Designing a minibinder for Alkaline shock protein 23

The target is Alkaline shock protein 23: MDNELRDDVEVGIVKISDEVVEVIAGLAAAEIKGVMGMSASLVGGISQMLSGKKNLSKGVKVNLGEDNASIDLYLVVQYGIKIPEVASSVQKNVKKAVESMTGLNVSSVNVYIQNVILPKEEAVIEGEE

The starting binder sequence is: DNILREQAIDTVKGYSIIATYIKDKRTKEDELYIDLEIDEDAEKRTLAEFLEAFNEAFNRGKELGRKND

Predicted structure:
Amino acid sequence: MDNELRDDVEVGIVKISDEVVEVIAGLAAAEIKGVMGMSASLVGGISQMLSGKKNLSKGVKVNLGEDNASIDLYLVVQYGIKIPEVASSVQKNVKKAVESMTGLNVSSVNVYIQNVILPKEEAVIEGEE
Amino acid sequence: DNILREQAIDTVKGYSIIATYIKDKRTKEDELYIDLEIDEDAEKRTLAEFLEAFNEAFNRGKELGRKND
Repeated sequence: MDNELRDDVEVGIVKISDEVVEVIAGLAAAEIKGVMGMSASLVGGISQMLSGKKNLSKGVKVNLGEDNASIDLYLVVQYGIKIPEVASSVQKNVKKAVESMTGLNVSSVNVYIQNVILPKEEAVIEGEE
Repeated sequence: DNILREQAIDTVKGYSIIATYIKDKRTKEDELYIDLEIDEDAEKRTLAEFLEAFNEAFNRGKELGRKND
């Protein structure tokens, strides 16, 4: 007995959790030079930097529709970067990664810059003197 | 009884990517669900490293469906 090949693209339903999409989006955003990490806090700045297992998805909100996704990113960026360029690169890379890995259509990627991280100027500059 | 449920899990450095295959033997409908768990020791990974683990879990989940057909 053989399996019929009527449906070359045999199909179950493939479901992907919000958390998978969140991790993909976060990792794609982190690939962009100048992105230091994510922040979920809307309340005044650097309230929670990444630590532990839930930090990889913090700062990413995903709304999944039937065949599409809308992604909100809350980024922490390095001081001195060109924010419009970094934001655009993040949007493009996140859209590409999510669509290629999941097959979802990404209808929007919204980038919010929550914080800017300064170099460690105060902690390390004490060389000699 | 008429529901087949199997899982394939790939774990790398604090990520567990879980492919759950479910088939109703009565209706022949099946479903592959991809989820993940993030451990306390999760470290930074590149997108490429995550993609590799994701594809492996996805392919193993599809293989479960083929073997139970």

Every structure and binding effect described here is a computational prediction, not a measurement.

1. What happens when F58L trades a phenylalanine in the binder's helix for leucine? Prediction: the design scores above the starting sequence. F58 rests against the target's V14, whereas the smaller L58 only grazes it, and the binder's F54 gains a contact with target I16. Removing the ring may let the helix settle more comfortably against the target's strand. This design becomes the parent sequence, the best so far and the basis for the next replacement.

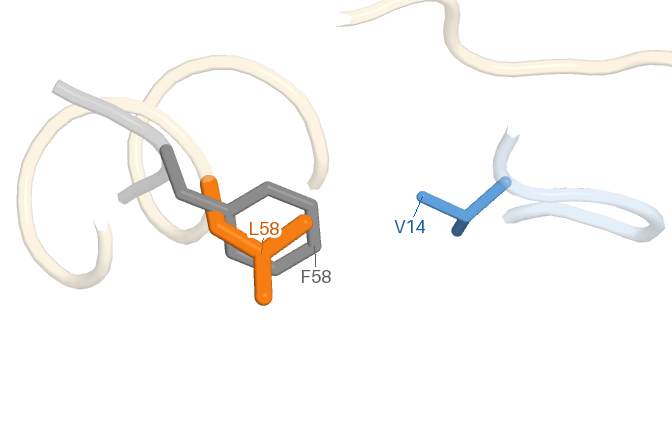
F58L beside target V14, with the old side chain in gray, the new one in orange and the target in blue. Dashes in these pictures mark polar contacts in a single prediction; only those that persist from model to model count as bonds in the text.

2. Does it matter if L36A shortens a side chain in the binder's third strand? Prediction: the score is about the same as the parent's. L36 lies against target E19, V20 and V23, while alanine reaches only V20. The binder's I38 picks up V23, however, which may offset the loss. The parent keeps L36.

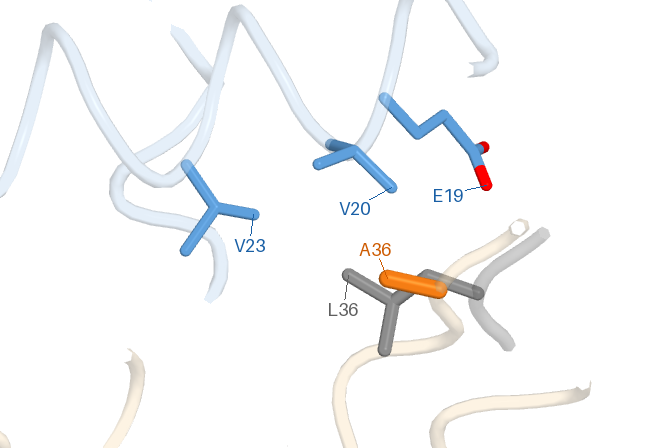
L36A with target residues E19, V20 and V23.

3. How does the binder fare when L51R puts a charged residue in its helix? Prediction: the replacement is expected to strengthen binding. Like leucine, arginine leans on target M101, and it adds a hydrogen bond to target S100. Its long hydrocarbon stem and polar tip seem well suited to these neighbors, even though binder F54 loses its contact with target I16. L51R is carried forward.

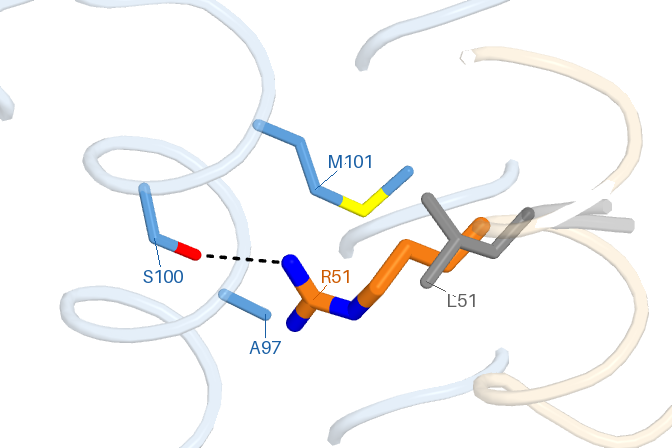
L51R with target residues A97, S100 and M101.

4. What does K44P, a proline in a binder loop, do? Prediction: modelled affinity is higher than the parent's. The lysine only brushes target A30, and the proline has no consistent partner in this design, but binder F54 regains target I16. Proline restricts the backbone, so the benefit may come from a loop that positions the following helix better. K44P joins the parent sequence.

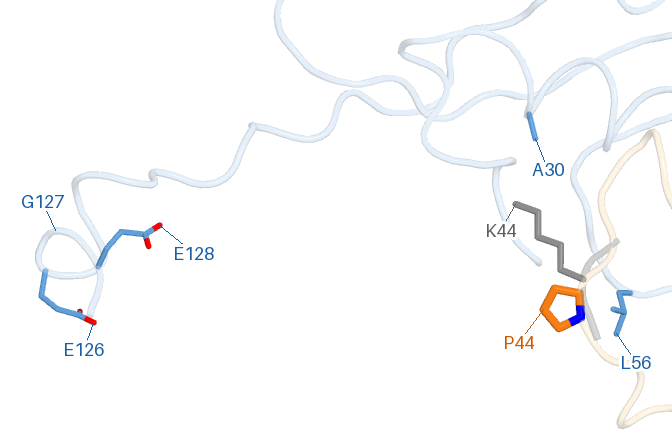
K44P with target residues A30, L56, E126, G127 and E128.

5. Does D69Q, at the binder's C-terminus, make a difference? Prediction: by the model, this design is more likely to bind than the parent. The aspartate makes no lasting contact with the target, while glutamine just reaches target E10. So light a touch explains little, but removing a negative charge near that glutamate plausibly eases repulsion. D69Q is kept.

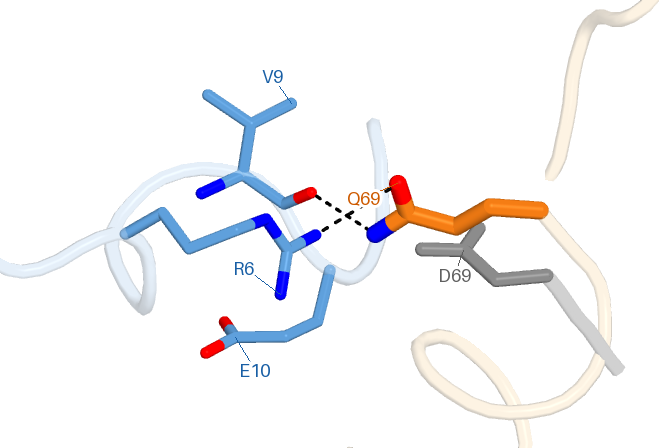
D69Q with target residues R6, V9 and E10.

6. What follows when D39S removes a negative charge from a binder loop? Prediction: computed affinity is essentially unchanged. Neither aspartate nor serine holds a contact with the target, so the charge here probably has little bearing on the interface. The parent retains D39.

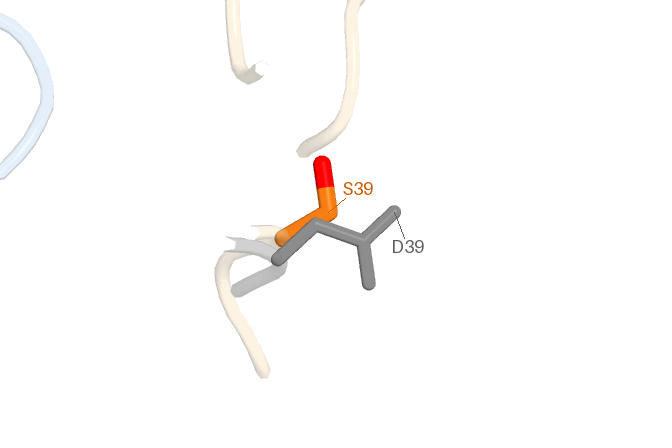
D39S, with no target residue near enough to be drawn.

7. What if E40D shortens the next loop residue while preserving its charge? Prediction: the design scores level with the parent. Both side chains only skim target K54, and such a marginal contact appears indifferent to the loss of a methylene group. E40 stays.

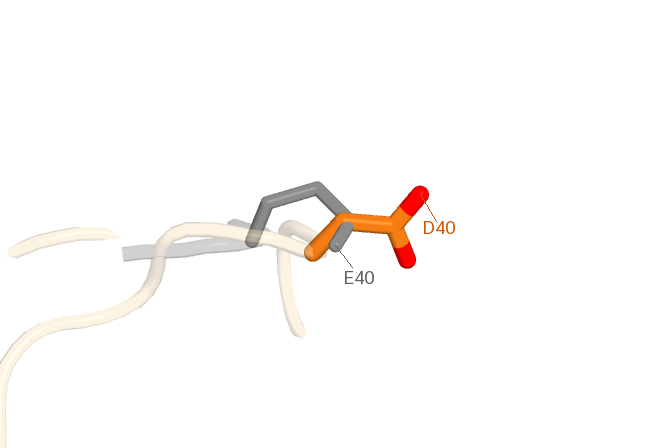
E40D, with no target residue close enough to show.

8. How does D30L, a hydrophobic replacement in the binder's third strand, turn out? Prediction: it scores far below the parent. There, D30 sits against target V11 and forms a hydrogen bond to the backbone of target G12. Leucine keeps V11, adds target E10 and makes a backbone hydrogen bond with target I13, but the G12 bond disappears. The new contacts do not make up the difference, which suggests that this target loop prefers a small polar partner. The parent keeps D30.

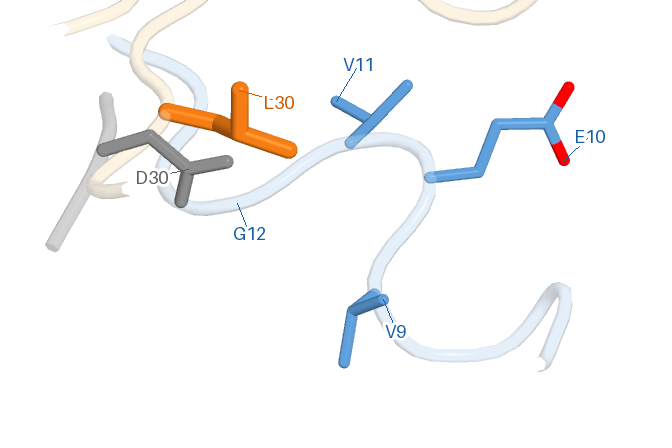
D30L with target residues V9, E10, V11 and G12.

9. Does adding a hydroxyl to a binder loop through A42S change anything? Prediction: the model finds the design about as likely to bind as the parent. Alanine has a glancing contact with target K54, and serine has no regular partner. There seems to be little at stake here, and A42 remains.

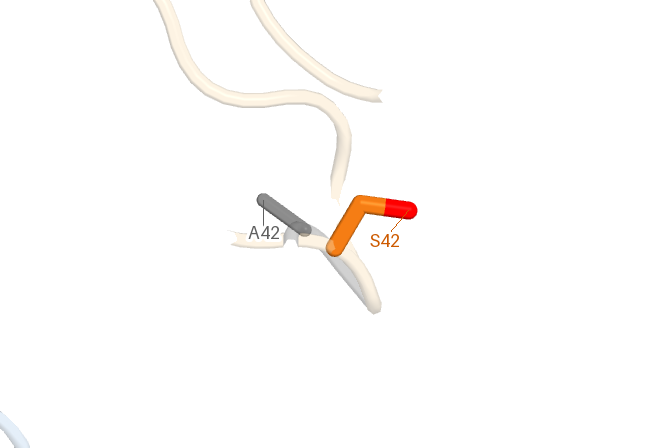
A42S, with no target residue within drawing range.

10. What comes of R45P, which places another proline directly after the binder's P44? Prediction: the design scores above the parent. Both arginine and proline only graze target L27, so the direct contact does not explain the result. Elsewhere, binder Y15 gains target V23 while binder F50 loses target V20. A stiffer loop may be adjusting how the binder sits on the target's helix. R45P is carried forward.

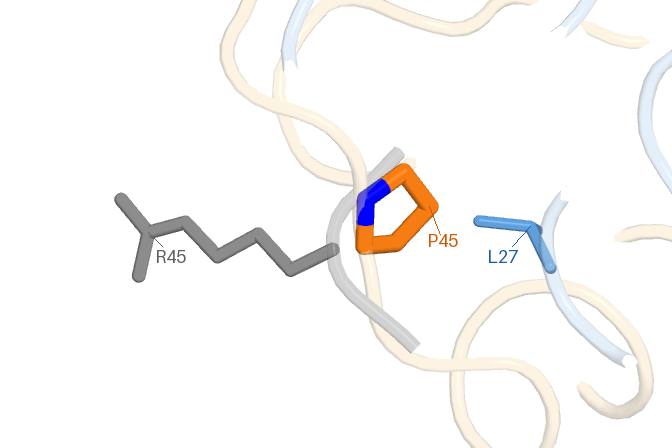
R45P with target residue L27.

11. How does the binder respond when F50W enlarges an aromatic ring in its helix? Prediction: modelled affinity is lower than the parent's. Tryptophan meets the same target residues as phenylalanine, namely V23, I24, L27 and M101, so no lost partner accounts for the drop. The bulkier ring, with its polar NH, may fit this hydrophobic patch less well. F50 is retained.

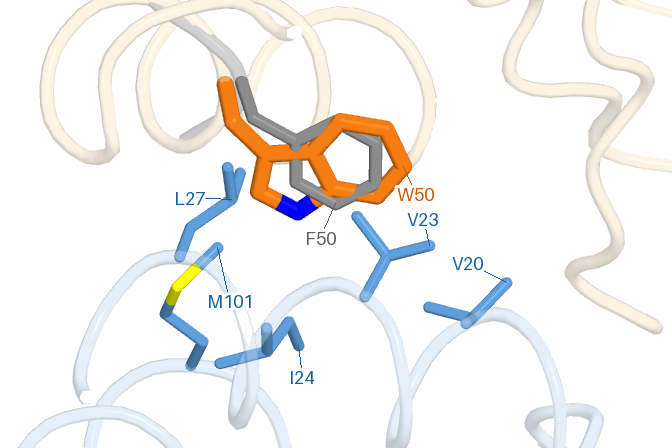
F50W with target residues V20, V23, I24, L27 and M101.

12. What is the effect of E31R, a charge reversal in the binder's third strand? Prediction: the score is much the same as the parent's. Glutamate lies against target I13 and K15 and forms a salt bridge with the lysine, while arginine keeps only I13. Binder Y33 and D35 also lose their contacts with target S17. In exchange, binder K62 forms a salt bridge with target E10, and D35 is no longer close to the like charge of target E19. These changes may cancel out. The parent keeps E31.

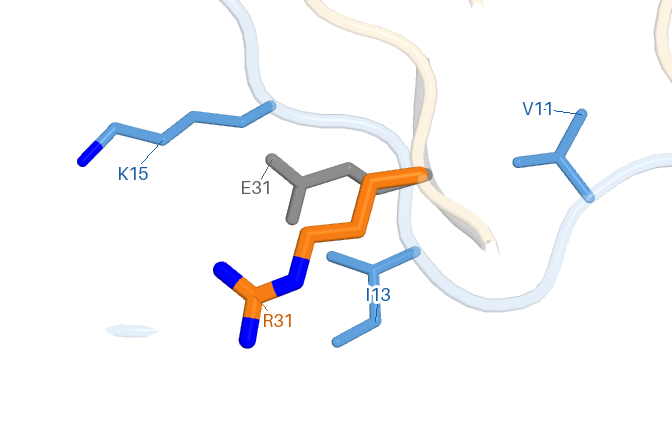
E31R with target residues V11, I13 and K15.

13. Where does Y15I, in the binder's second strand, leave the design? Prediction: expected binding is neither stronger nor weaker to any clear degree. Tyrosine rests on target V23, whereas isoleucine meets target L56, as binder I38 now does too. One set of hydrophobic contacts appears to substitute for another. Y15 stays in the parent.

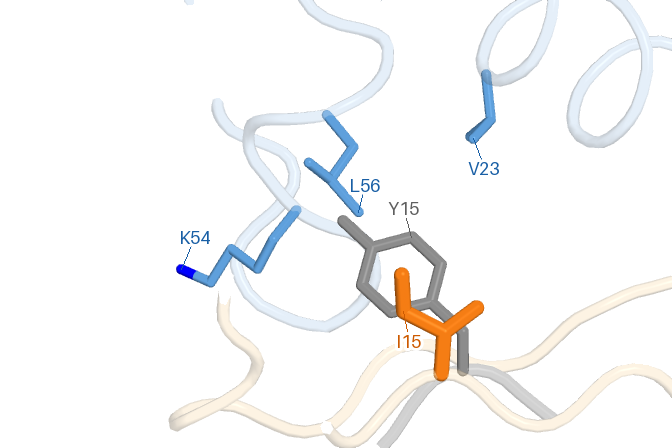
Y15I with target residues V23, K54 and L56.

14. Does T46I, which makes a binder loop residue more hydrophobic, shift the result? Prediction: computed affinity stays about level. Threonine and isoleucine both make only faint contact with target L27, so the added nonpolar surface probably finds little to bury itself against. T46 is kept.

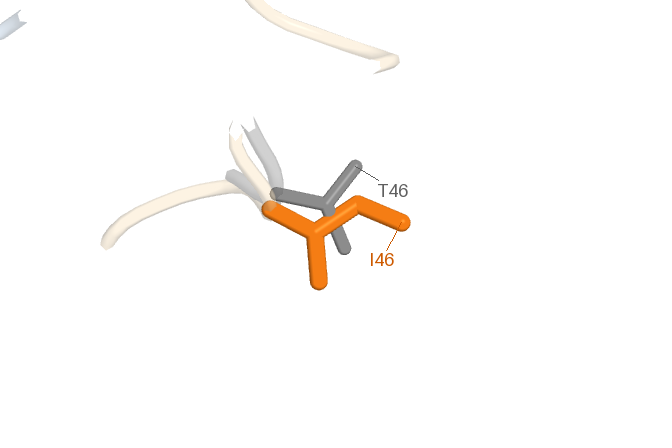
T46I, with no target residue near enough to appear.

15. What happens when D30P brings proline into the binder's third strand? Prediction: the replacement is expected to weaken binding relative to the parent. Proline keeps the contact with target V11 but lacks aspartate's hydrogen bond to the G12 backbone. Binder K62 gains V11, yet binder E31, Y33 and Q69 lose interactions with target I13, S17 and E10, respectively. Leucine and proline both forfeit the G12 bond and both score below their parents, supporting the inference that this bond matters. D30 remains.

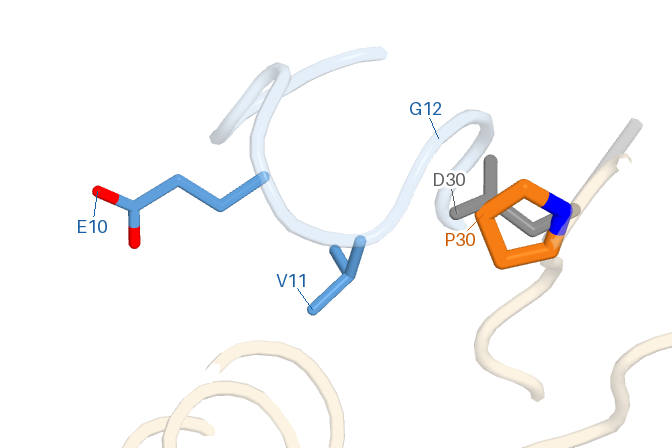
D30P with target residues E10, V11 and G12.

16. How does L36Y, an aromatic replacement in the binder's third strand, compare with the parent? Prediction: the design is less likely to bind, by the model. Tyrosine keeps leucine's contacts with target E19, V20 and V23 and extends to target K53. Meanwhile, binder Y15 loses V23, and binder F50 exchanges target M101 for V20. Since alanine is tolerated here, excess bulk that disturbs neighboring packing is a plausible cause. L36 is retained.

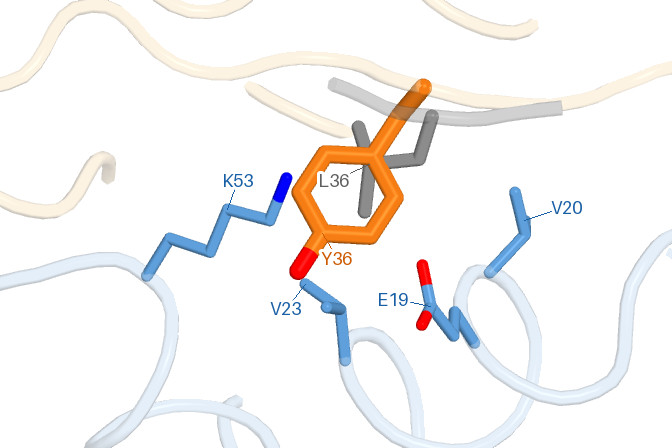
L36Y with target residues E19, V20, V23 and K53.

The best design overall carries K44P/R45P/L51R/F58L/D69Q. It scores far above the starting sequence, and its interface is predicted with confidence. Its sequence is: DNILREQAIDTVKGYSIIATYIKDKRTKEDELYIDLEIDEDAEPPTLAEFREAFNEALNRGKELGRKNQ

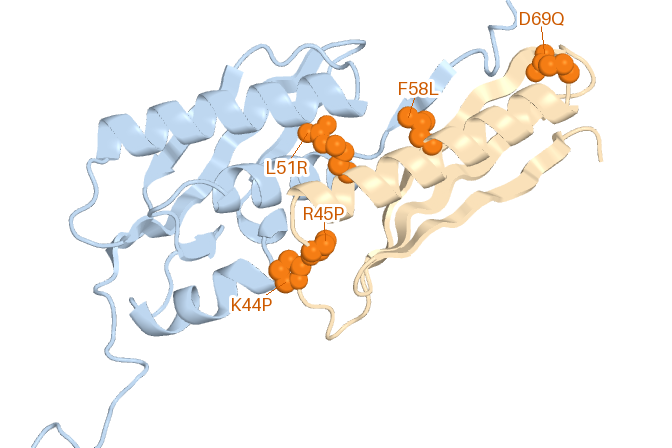
The whole final complex, with the target in pale blue, the binder in pale orange and side chains that differ from the start as orange spheres.

The predictions favor a binder that pairs a strand with the target's strand and covers the nearby hydrophobic surface with a helix. Binder L32 and I34 supply backbone hydrogen bonds to target I13, K15 and S17. Position 30 does best with aspartate, which bonds to the target's G12 backbone. Position 36 accepts leucine or alanine, and the salt bridge from binder E31 to target K15 appears dispensable when other interactions compensate.

On the binder's helix, the favored design uses hydrophobic L47, F50 and F54 to cover target V20, V23, I24, L27, A28 and M101, although positions 47 and 54 are not varied here. Arginine is preferred to leucine at 51, where it reaches target S100 as well as M101, and leucine is preferred to phenylalanine at 58. The predictions also favor prolines at binder positions 44 and 45, perhaps for their stiffness, and neutral glutamine at 69, which in the final design bonds to the backbone of target E10 while binder R66 forms a salt bridge with that glutamate. They argue against leucine or proline at 30, tyrosine at 36 and tryptophan at 50, even where the new residue touches more of the target.